A binder for this site on the AlpA family phage regulatory protein from Acetobacter has to reconcile two kinds of chemistry. Exposed aromatic and aliphatic side chains favor burial, while nearby helix glutamates and loop backbone need water or polar partners.

Target sequence: MLKITPPPPSVGQFLTATEVTQRLKVGKSTLYRKIRNEGFPKPIQMGLRCARWSEEAISNWLEEQKGKVAA

Starting antibody Fv: VH: EVQLVESGGGLVKPGGSLKLSCAASGFTFSRYLMSWVRQTPEKRLEWVATITSNGRETYYPDSVKGRFTISRDNAKNSLYLQMSSLRSEDTAMYYCARLNLKGYYGFLMDYWGQGTSVTVSS VL: EIVLTQSPALMAASPGEKVTITCSVSLSVDSDYFFWYQQKSETSPKPWIYGTSNLVSGVPVRFSGSGSGTSYSLTISSMEAEDAATYYCQQLQGLKYTFGGGTKLEIK

In silico complex, binder last:
Amino acid sequence: MLKITPPPPSVGQFLTATEVTQRLKVGKSTLYRKIRNEGFPKPIQMGLRCARWSEEAISNWLEEQKGKVAA
Amino acid sequence: EVQLVESGGGLVKPGGSLKLSCAASGFTFSRYLMSWVRQTPEKRLEWVATITSNGRETYYPDSVKGRFTISRDNAKNSLYLQMSSLRSEDTAMYYCARLNLKGYYGFLMDYWGQGTSVTVSS
Amino acid sequence: EIVLTQSPALMAASPGEKVTITCSVSLSVDSDYFFWYQQKSETSPKPWIYGTSNLVSGVPVRFSGSGSGTSYSLTISSMEAEDAATYYCQQLQGLKYTFGGGTKLEIK
Repeated sequence: MLKITPPPPSVGQFLTATEVTQRLKVGKSTLYRKIRNEGFPKPIQMGLRCARWSEEAISNWLEEQKGKVAA
Repeated sequence: EVQLVESGGGLVKPGGSLKLSCAASGFTFSRYLMSWVRQTPEKRLEWVATITSNGRETYYPDSVKGRFTISRDNAKNSLYLQMSSLRSEDTAMYYCARLNLKGYYGFLMDYWGQGTSVTVSS
Repeated sequence: EIVLTQSPALMAASPGEKVTITCSVSLSVDSDYFFWYQQKSETSPKPWIYGTSNLVSGVPVRFSGSGSGTSYSLTISSMEAEDAATYYCQQLQGLKYTFGGGTKLEIK
């Protein structure tokens, strides 16, 4: 029943895991640890095995981390 | 405070066109994805369009794809819905909604406008 | 295509009664992207529950949500008159939203 769909093109607003890891300068295991432990945004499933992250959600999360520095 | 105010609804004949507007205030509009959702006379809610914060990506259900175009002007804090080839089933109250991007809110539609009414009738 | 079917479509409850509204989904969906909205007459919908079980700020604690996969529910532990409204479930997958048909809840 489920159709295997190729990943949508990586266009500015939605990022692949590779693009997210490059943006954060971490590996994929660290990315998923950030999701589990630090409230990093979860991906949206765009189809079977096609996960994407919102660039806007990531930016908002990064702004929150700046506010968490010992203030 | 966050406010969303829709306008531009009205009565239109089948096959006609109409452009809806949504004026946003109380938040940094250019940082948020926005959606249009409609509510039919039978009170069913139907998602009709989403646009990314920079306006480059748009998403539609099959029911309106090719007939409706969502757009935004971030300099004017405004969201638009251009509707064409209108049908009687497009009759609804049209709401704009802001998508909450923080954490695991998961694109919850956290603020809705009051709506603008569209009637498609002969 | 994902279809959300709410049950019941219409119900009434007395003050103090426990209320459960269900939402069945035609295909398994991600519970992190499952939502509930409350709508009162002549007003726009309000966000109510996100991520299946998390209450939006200001929602009374008598509300709860649960579910996974294809079966979700909204529960009011003790009905109050202000809870009379229509409740909609919603899911997001692949940046496409779908809503349930709504459950109109009335006070007896």

Residues are numbered sequentially along each chain, without an antibody numbering scheme. All structures and outcomes here are computed, not measured. Each trial mutates the incumbent, the best design so far.

## Trial 1: Heavy-chain T52Y

Problem: How does heavy-chain T52Y change binding?

Solution: It erodes predicted binding. This CDR-H2 threonine rests against target Q13 and F14, and with tyrosine the antibody cannot be placed reliably. The ring may be too large for the space.

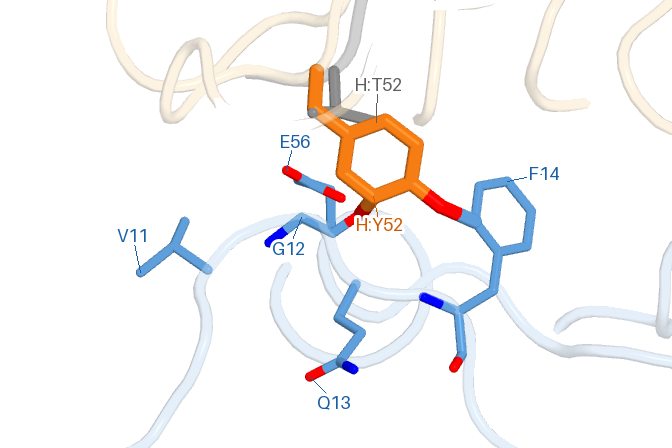
Heavy-chain T52Y near target Q13 and F14, with the old side chain gray, the new one orange and target residues blue. These views use one predicted model apiece and draw its polar contacts as dashes; the text counts only contacts that most of the models share.

## Trial 2: Heavy-chain Y104L

Problem: Should heavy-chain Y104L go into affinity maturation?

Solution: No; it is predicted to undermine binding. The CDR-H3 tyrosine has no consistent target contact, yet leucine leaves the complex uncertain. The contacts do not explain this loss.

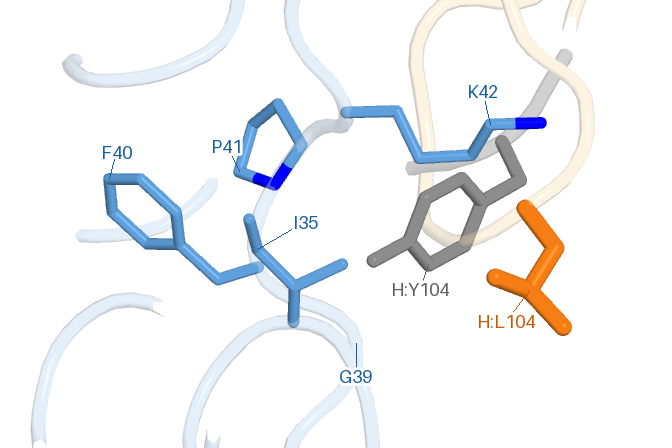
Heavy-chain Y104L with target I35, F40 and K42.

## Trial 3: Heavy-chain L101H

Problem: Briefly, what does heavy-chain L101H do to binding?

Solution: It impairs modelled binding. Leucine in CDR-H3 leans on target E56, whereas histidine yields no dependable arrangement. A flat, polar ring may fit this helix less well than an aliphatic group.

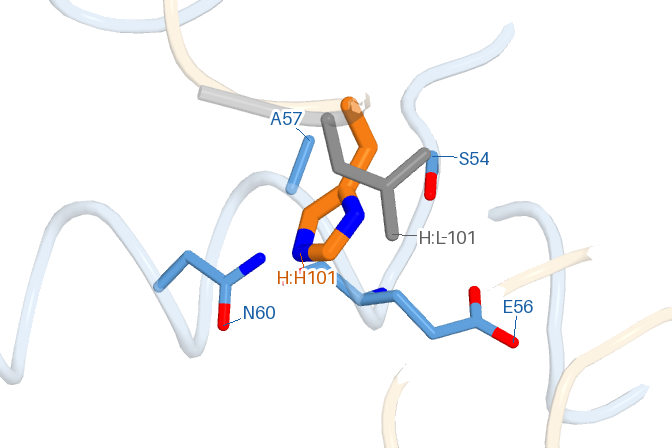
Heavy-chain L101H, overlaid on the earlier pose, with target E56, A57 and N60.

## Trial 4: Heavy-chain F107I

Problem: What is the effect of heavy-chain F107I on binding?

Solution: Negative, by prediction. The CDR-H3 phenylalanine spans target F14, I44 and S54. Isoleucine leaves the docking unresolved, suggesting that hydrophobicity cannot replace the ring's reach and shape.

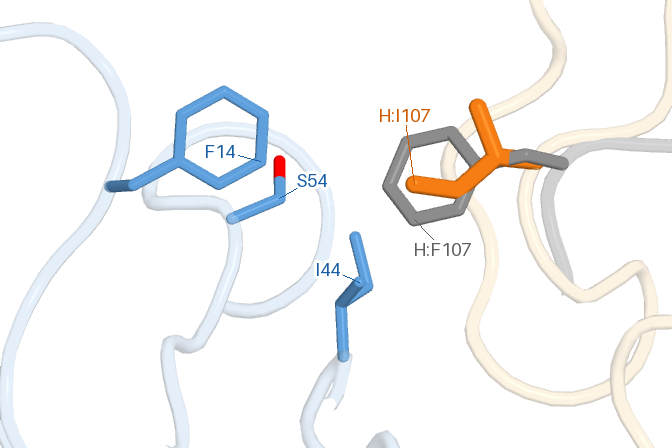
Heavy-chain F107I with target F14, I44 and S54.

## Trial 5: Heavy-chain N54L

Problem: How would binding shift with heavy-chain N54L?

Solution: It is predicted to strengthen greatly, making this the incumbent. Asparagine in CDR-H2 touches target Q13, while leucine finds no lasting partner. Elsewhere, heavy-chain L101 gains contact with target N60. The benefit may be indirect, as these contacts hardly explain its size.

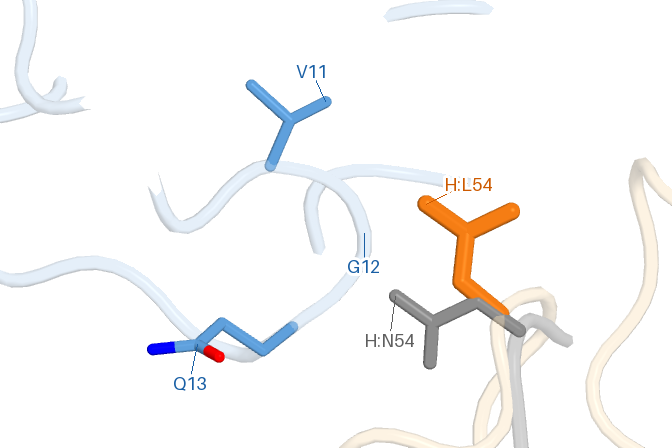
Heavy-chain N54L with target V11, G12 and Q13.

## Trial 6: Heavy-chain T52I

Problem: Is heavy-chain T52I a gain or a loss for binding?

Solution: A large predicted loss. Threonine sits against target F14, and isoleucine gives no trustworthy complex. Together with the tyrosine result, this suggests a need for small size, a hydroxyl or both.

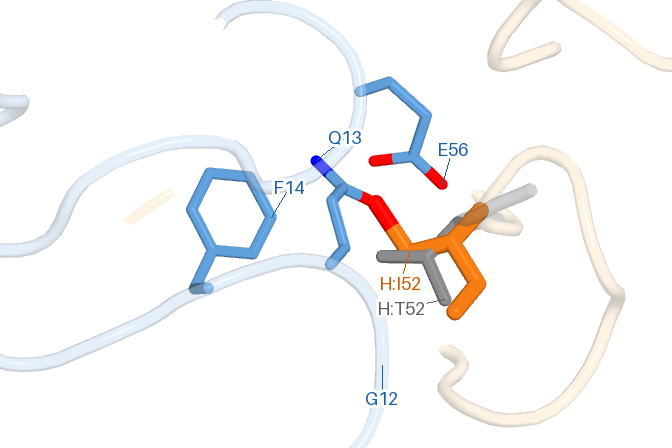
Heavy-chain T52I with target Q13, F14 and E56.

## Trial 7: Heavy-chain L101V

Problem: How does heavy-chain L101V change binding?

Solution: It boosts predicted binding and joins the incumbent. Valine keeps leucine's contacts with target E56 and N60. New hydrogen bonds link heavy-chain T52 and the heavy-chain L54 backbone to target Q13, and heavy-chain E57 to the target F14 backbone. A compact aliphatic group, unlike histidine, may let CDR-H2 settle closer.

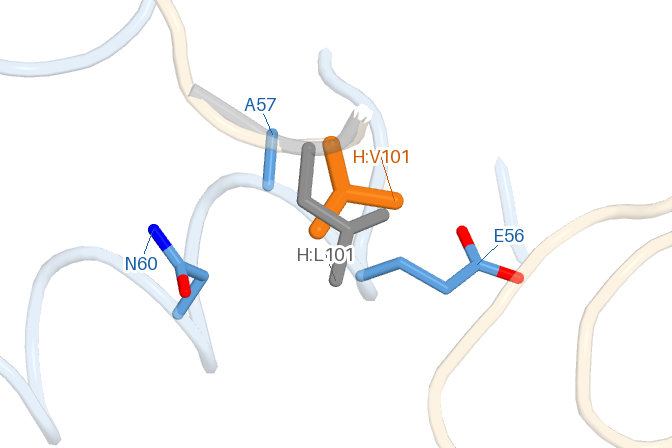
Heavy-chain L101V with target E56, A57 and N60.

## Trial 8: Heavy-chain E57Q

Problem: Should heavy-chain E57Q go into affinity maturation?

Solution: Optional; predicted binding is about the same, so the incumbent stays. Glutamate touches target G12 and hydrogen-bonds to the backbone of Q13 and F14. Glutamine lies against target V11 and G12 and bonds to the backbone of V11 and Q13, apparently an even trade.

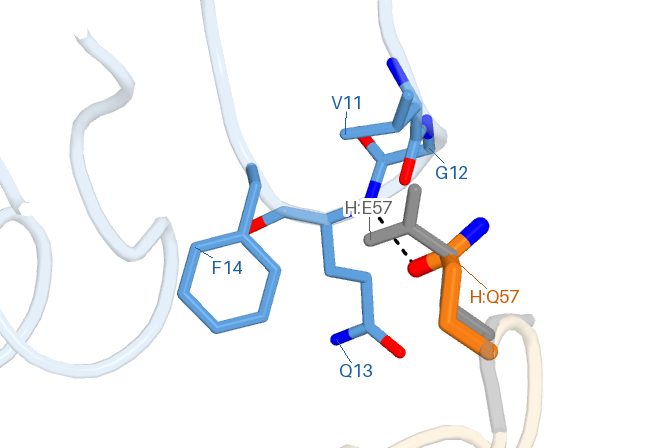
Heavy-chain E57Q with target V11 through F14.

## Trial 9: Heavy-chain R56T

Problem: Briefly, what does heavy-chain R56T do to binding?

Solution: It has little computed effect and is not kept. Both side chains touch target Q13, and threonine adds a hydrogen bond to it. Heavy-chain E57 loses its bond to the target F14 backbone, possibly offsetting that addition.

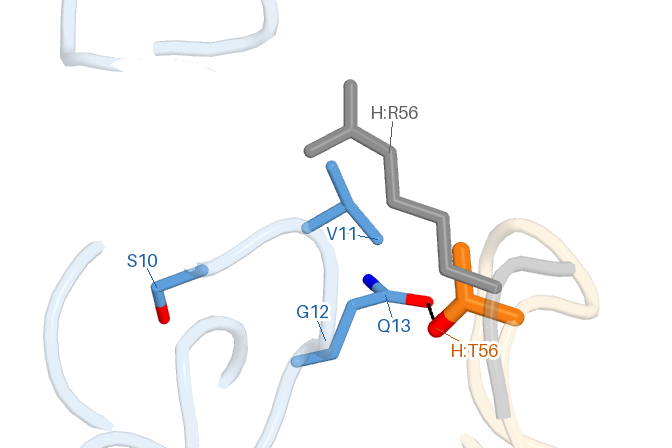
Heavy-chain R56T with target S10 through Q13.

## Trial 10: Heavy-chain L33V and E57T, light-chain L95I

Problem: What is the joint effect of heavy-chain L33V, heavy-chain E57T and light-chain L95I?

Solution: Strongly negative for predicted binding. In the incumbent, heavy-chain L33 meets target F14 and E56, heavy-chain E57 holds the target loop's backbone, and light-chain L95 covers target F14, I44 and M46. The variant has no reliable placement. Disturbing several neighbors of target F14 may be too much, but no single mutation can be blamed.

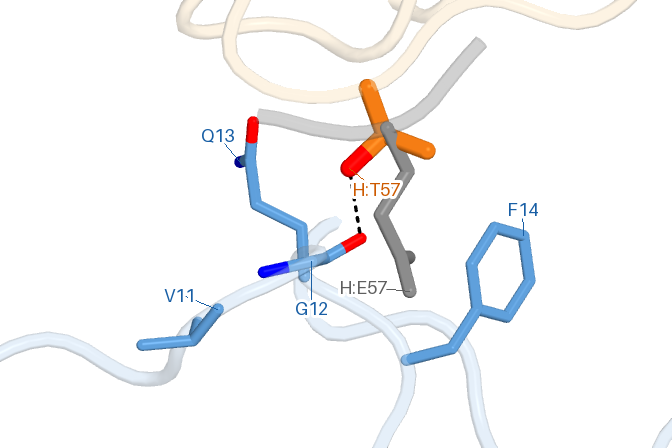
Heavy-chain E57T with target V11 through F14.

## Trial 11: Heavy-chain S53M

Problem: How would binding shift with heavy-chain S53M?

Solution: It is expected to weaken sharply. Serine's hydroxyl bonds to target Q13 and E56. Methionine retains only the backbone hydrogen bond to target E56, while spreading across E56, A57 and N60. The antibody shifts, and despite new contacts elsewhere, heavy-chain L33 and T52 both leave target F14. A small hydroxyl side chain probably keeps the interface aligned.

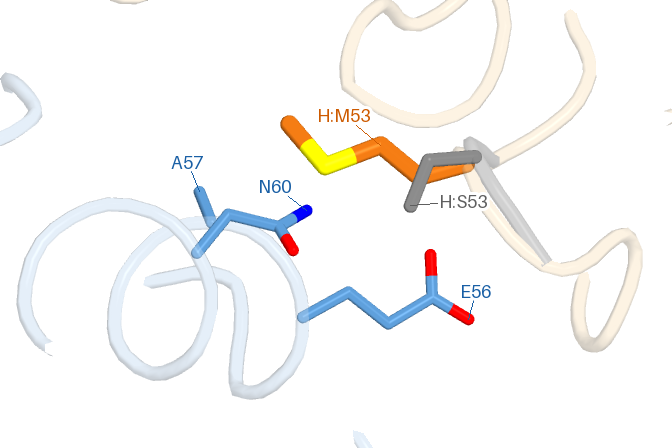
Heavy-chain S53M, with the old binder overlaid on the new pose, near target E56, A57 and N60.

## Trial 12: Heavy-chain L33H

Problem: Is heavy-chain L33H a gain or a loss for binding?

Solution: A large computed loss. The CDR-H1 leucine's packing against target F14 and E56 gives way to a hydrogen bond with target S54. Heavy-chain V101 also loses target E56 and N60. The polar bond seems poor compensation for the lost packing.

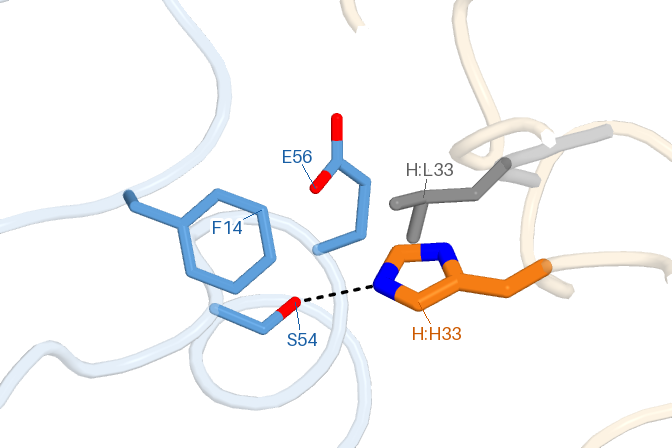
Heavy-chain L33H with target F14, S54 and E56.

## Trial 13: Heavy-chain Y104H, light-chain Y33R and L95I

Problem: How do heavy-chain Y104H, light-chain Y33R and light-chain L95I together change binding?

Solution: They boost predicted binding, and all enter the incumbent. Light-chain Y33 bonds to the target P43 backbone and touches I44; arginine bonds to the backbone of both target K42 and P43, as suits a side chain rich in hydrogen-bond donors. Light-chain I95 keeps target F14 but gives up I44 and M46. Heavy-chain H104, like the tyrosine, has no persistent partner.

Elsewhere, heavy-chain E57 gains packing against target F14, and heavy-chain V101 trades target N60 for A57. The credit belongs to the combination.

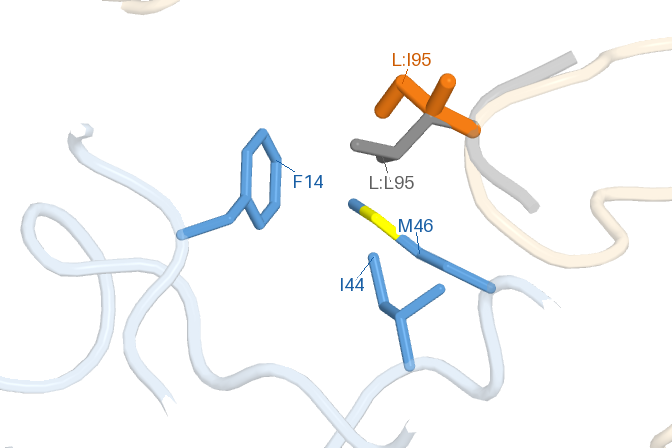
Light-chain L95I with target F14, I44 and M46.

## Trial 14: Heavy-chain E57F

Problem: Should heavy-chain E57F go into affinity maturation?

Solution: No; it severely undermines modelled binding. Phenylalanine rests on target Q13 but cannot reproduce glutamate's bonds to the Q13 and F14 backbone. Heavy-chain T52 also leaves those target residues for G12. Since glutamine is tolerated, hydrogen bonding probably matters more here than charge.

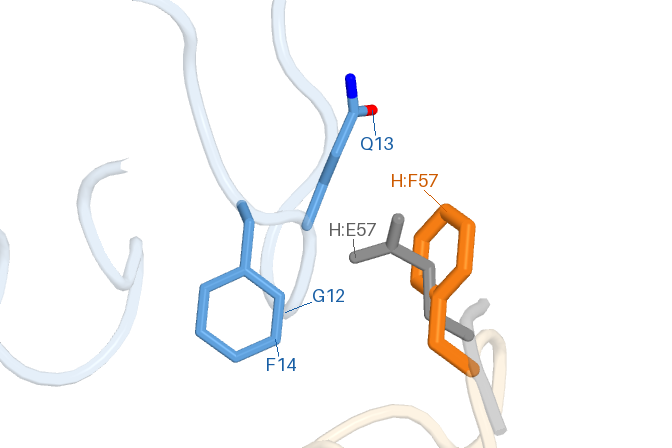
Heavy-chain E57F with target G12, Q13 and F14.

## Trial 15: Heavy-chain L108E

Problem: Briefly, what does heavy-chain L108E do to binding?

Solution: Predicted binding hardly moves, and the incumbent stays. Neither side chain consistently reaches the target. Heavy-chain H104 picks up target I35, G39 and the F40 backbone, while heavy-chain E57 and V101 lose target F14 and A57, respectively. These changes may cancel.

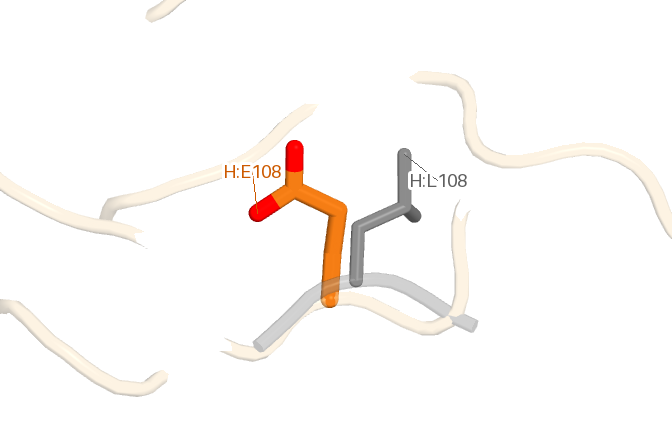
Heavy-chain L108E, with no target residue close enough to draw.

## Trial 16: Light-chain G94M

Problem: What is the effect of light-chain G94M on binding?

Solution: Neutral, by prediction, so it is not kept. The CDR-L3 glycine only grazes target I44, Q45 and M46. Methionine settles against target M46, and light-chain I95 gains target I44. Extra nonpolar contact along this strand seems to buy little.

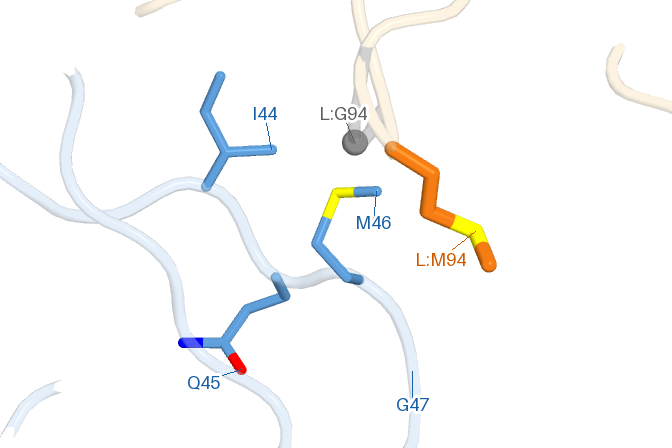
Light-chain G94M with target I44 through G47.

## Trial 17: Heavy-chain Y59L, K102E and F107V

Problem: How would binding shift with heavy-chain Y59L, K102E and F107V?

Solution: It is predicted to weaken greatly. Both original rings touch target F14, and the lysine touches target N60; the variant gives no credible complex. Lost aromatic packing would echo trial 4, and the new glutamate might repel the target's acidic helix, but these effects cannot be separated.

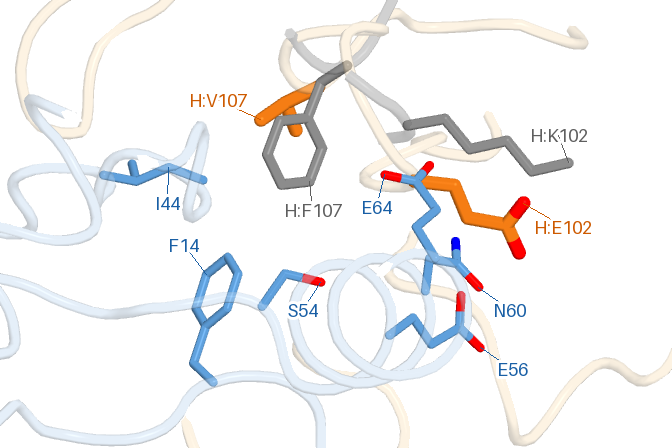
Heavy-chain F107V and K102E with target F14, I44, N60 and E64.

## The resulting design

The best design comes from trial 13 and carries heavy-chain N54L, L101V and Y104H with light-chain Y33R and L95I. Its interface is confidently modelled, and its predicted binding is far better than the starting antibody's.

Final sequence: VH: EVQLVESGGGLVKPGGSLKLSCAASGFTFSRYLMSWVRQTPEKRLEWVATITSLGRETYYPDSVKGRFTISRDNAKNSLYLQMSSLRSEDTAMYYCARLNVKGHYGFLMDYWGQGTSVTVSS VL: EIVLTQSPALMAASPGEKVTITCSVSLSVDSDRFFWYQQKSETSPKPWIYGTSNLVSGVPVRFSGSGSGTSYSLTISSMEAEDAATYYCQQLQGIKYTFGGGTKLEIK

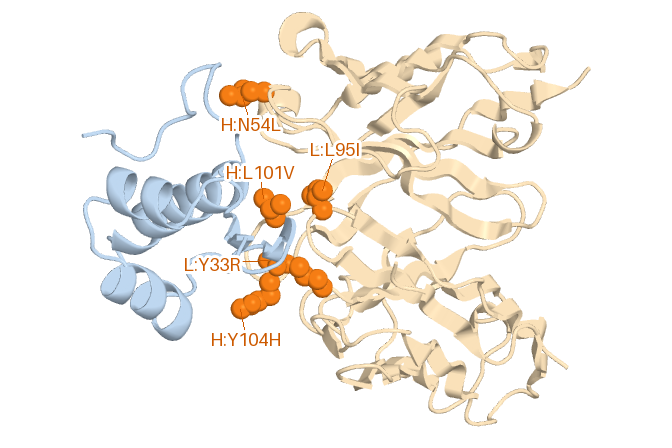
The final complex, with the target pale blue, the binder pale orange and mutated side chains as orange spheres.

## What this target wants

The predictions favor enclosing target F14 with hydrophobic side chains: heavy-chain L33, Y59 and F107, plus light-chain I95. Beside them, they favor small hydroxyl residues at heavy-chain 52 and 53 for target Q13 and E56, and glutamate or glutamine at heavy-chain 57 for the target loop's backbone.

Compact valine is preferred at heavy-chain 101, against the helix, and leucine at heavy-chain 54, for less clear reasons. Light-chain D30 and D32 pair with the charge of target K42, while light-chain R33 bonds to the backbone there, although that arginine is supported only in combination.

The predictions argue against bulk at heavy-chain 52 or 53, histidine at heavy-chain 33 or 101, phenylalanine at heavy-chain 57, leucine at heavy-chain 104, and removing the ring at heavy-chain 107.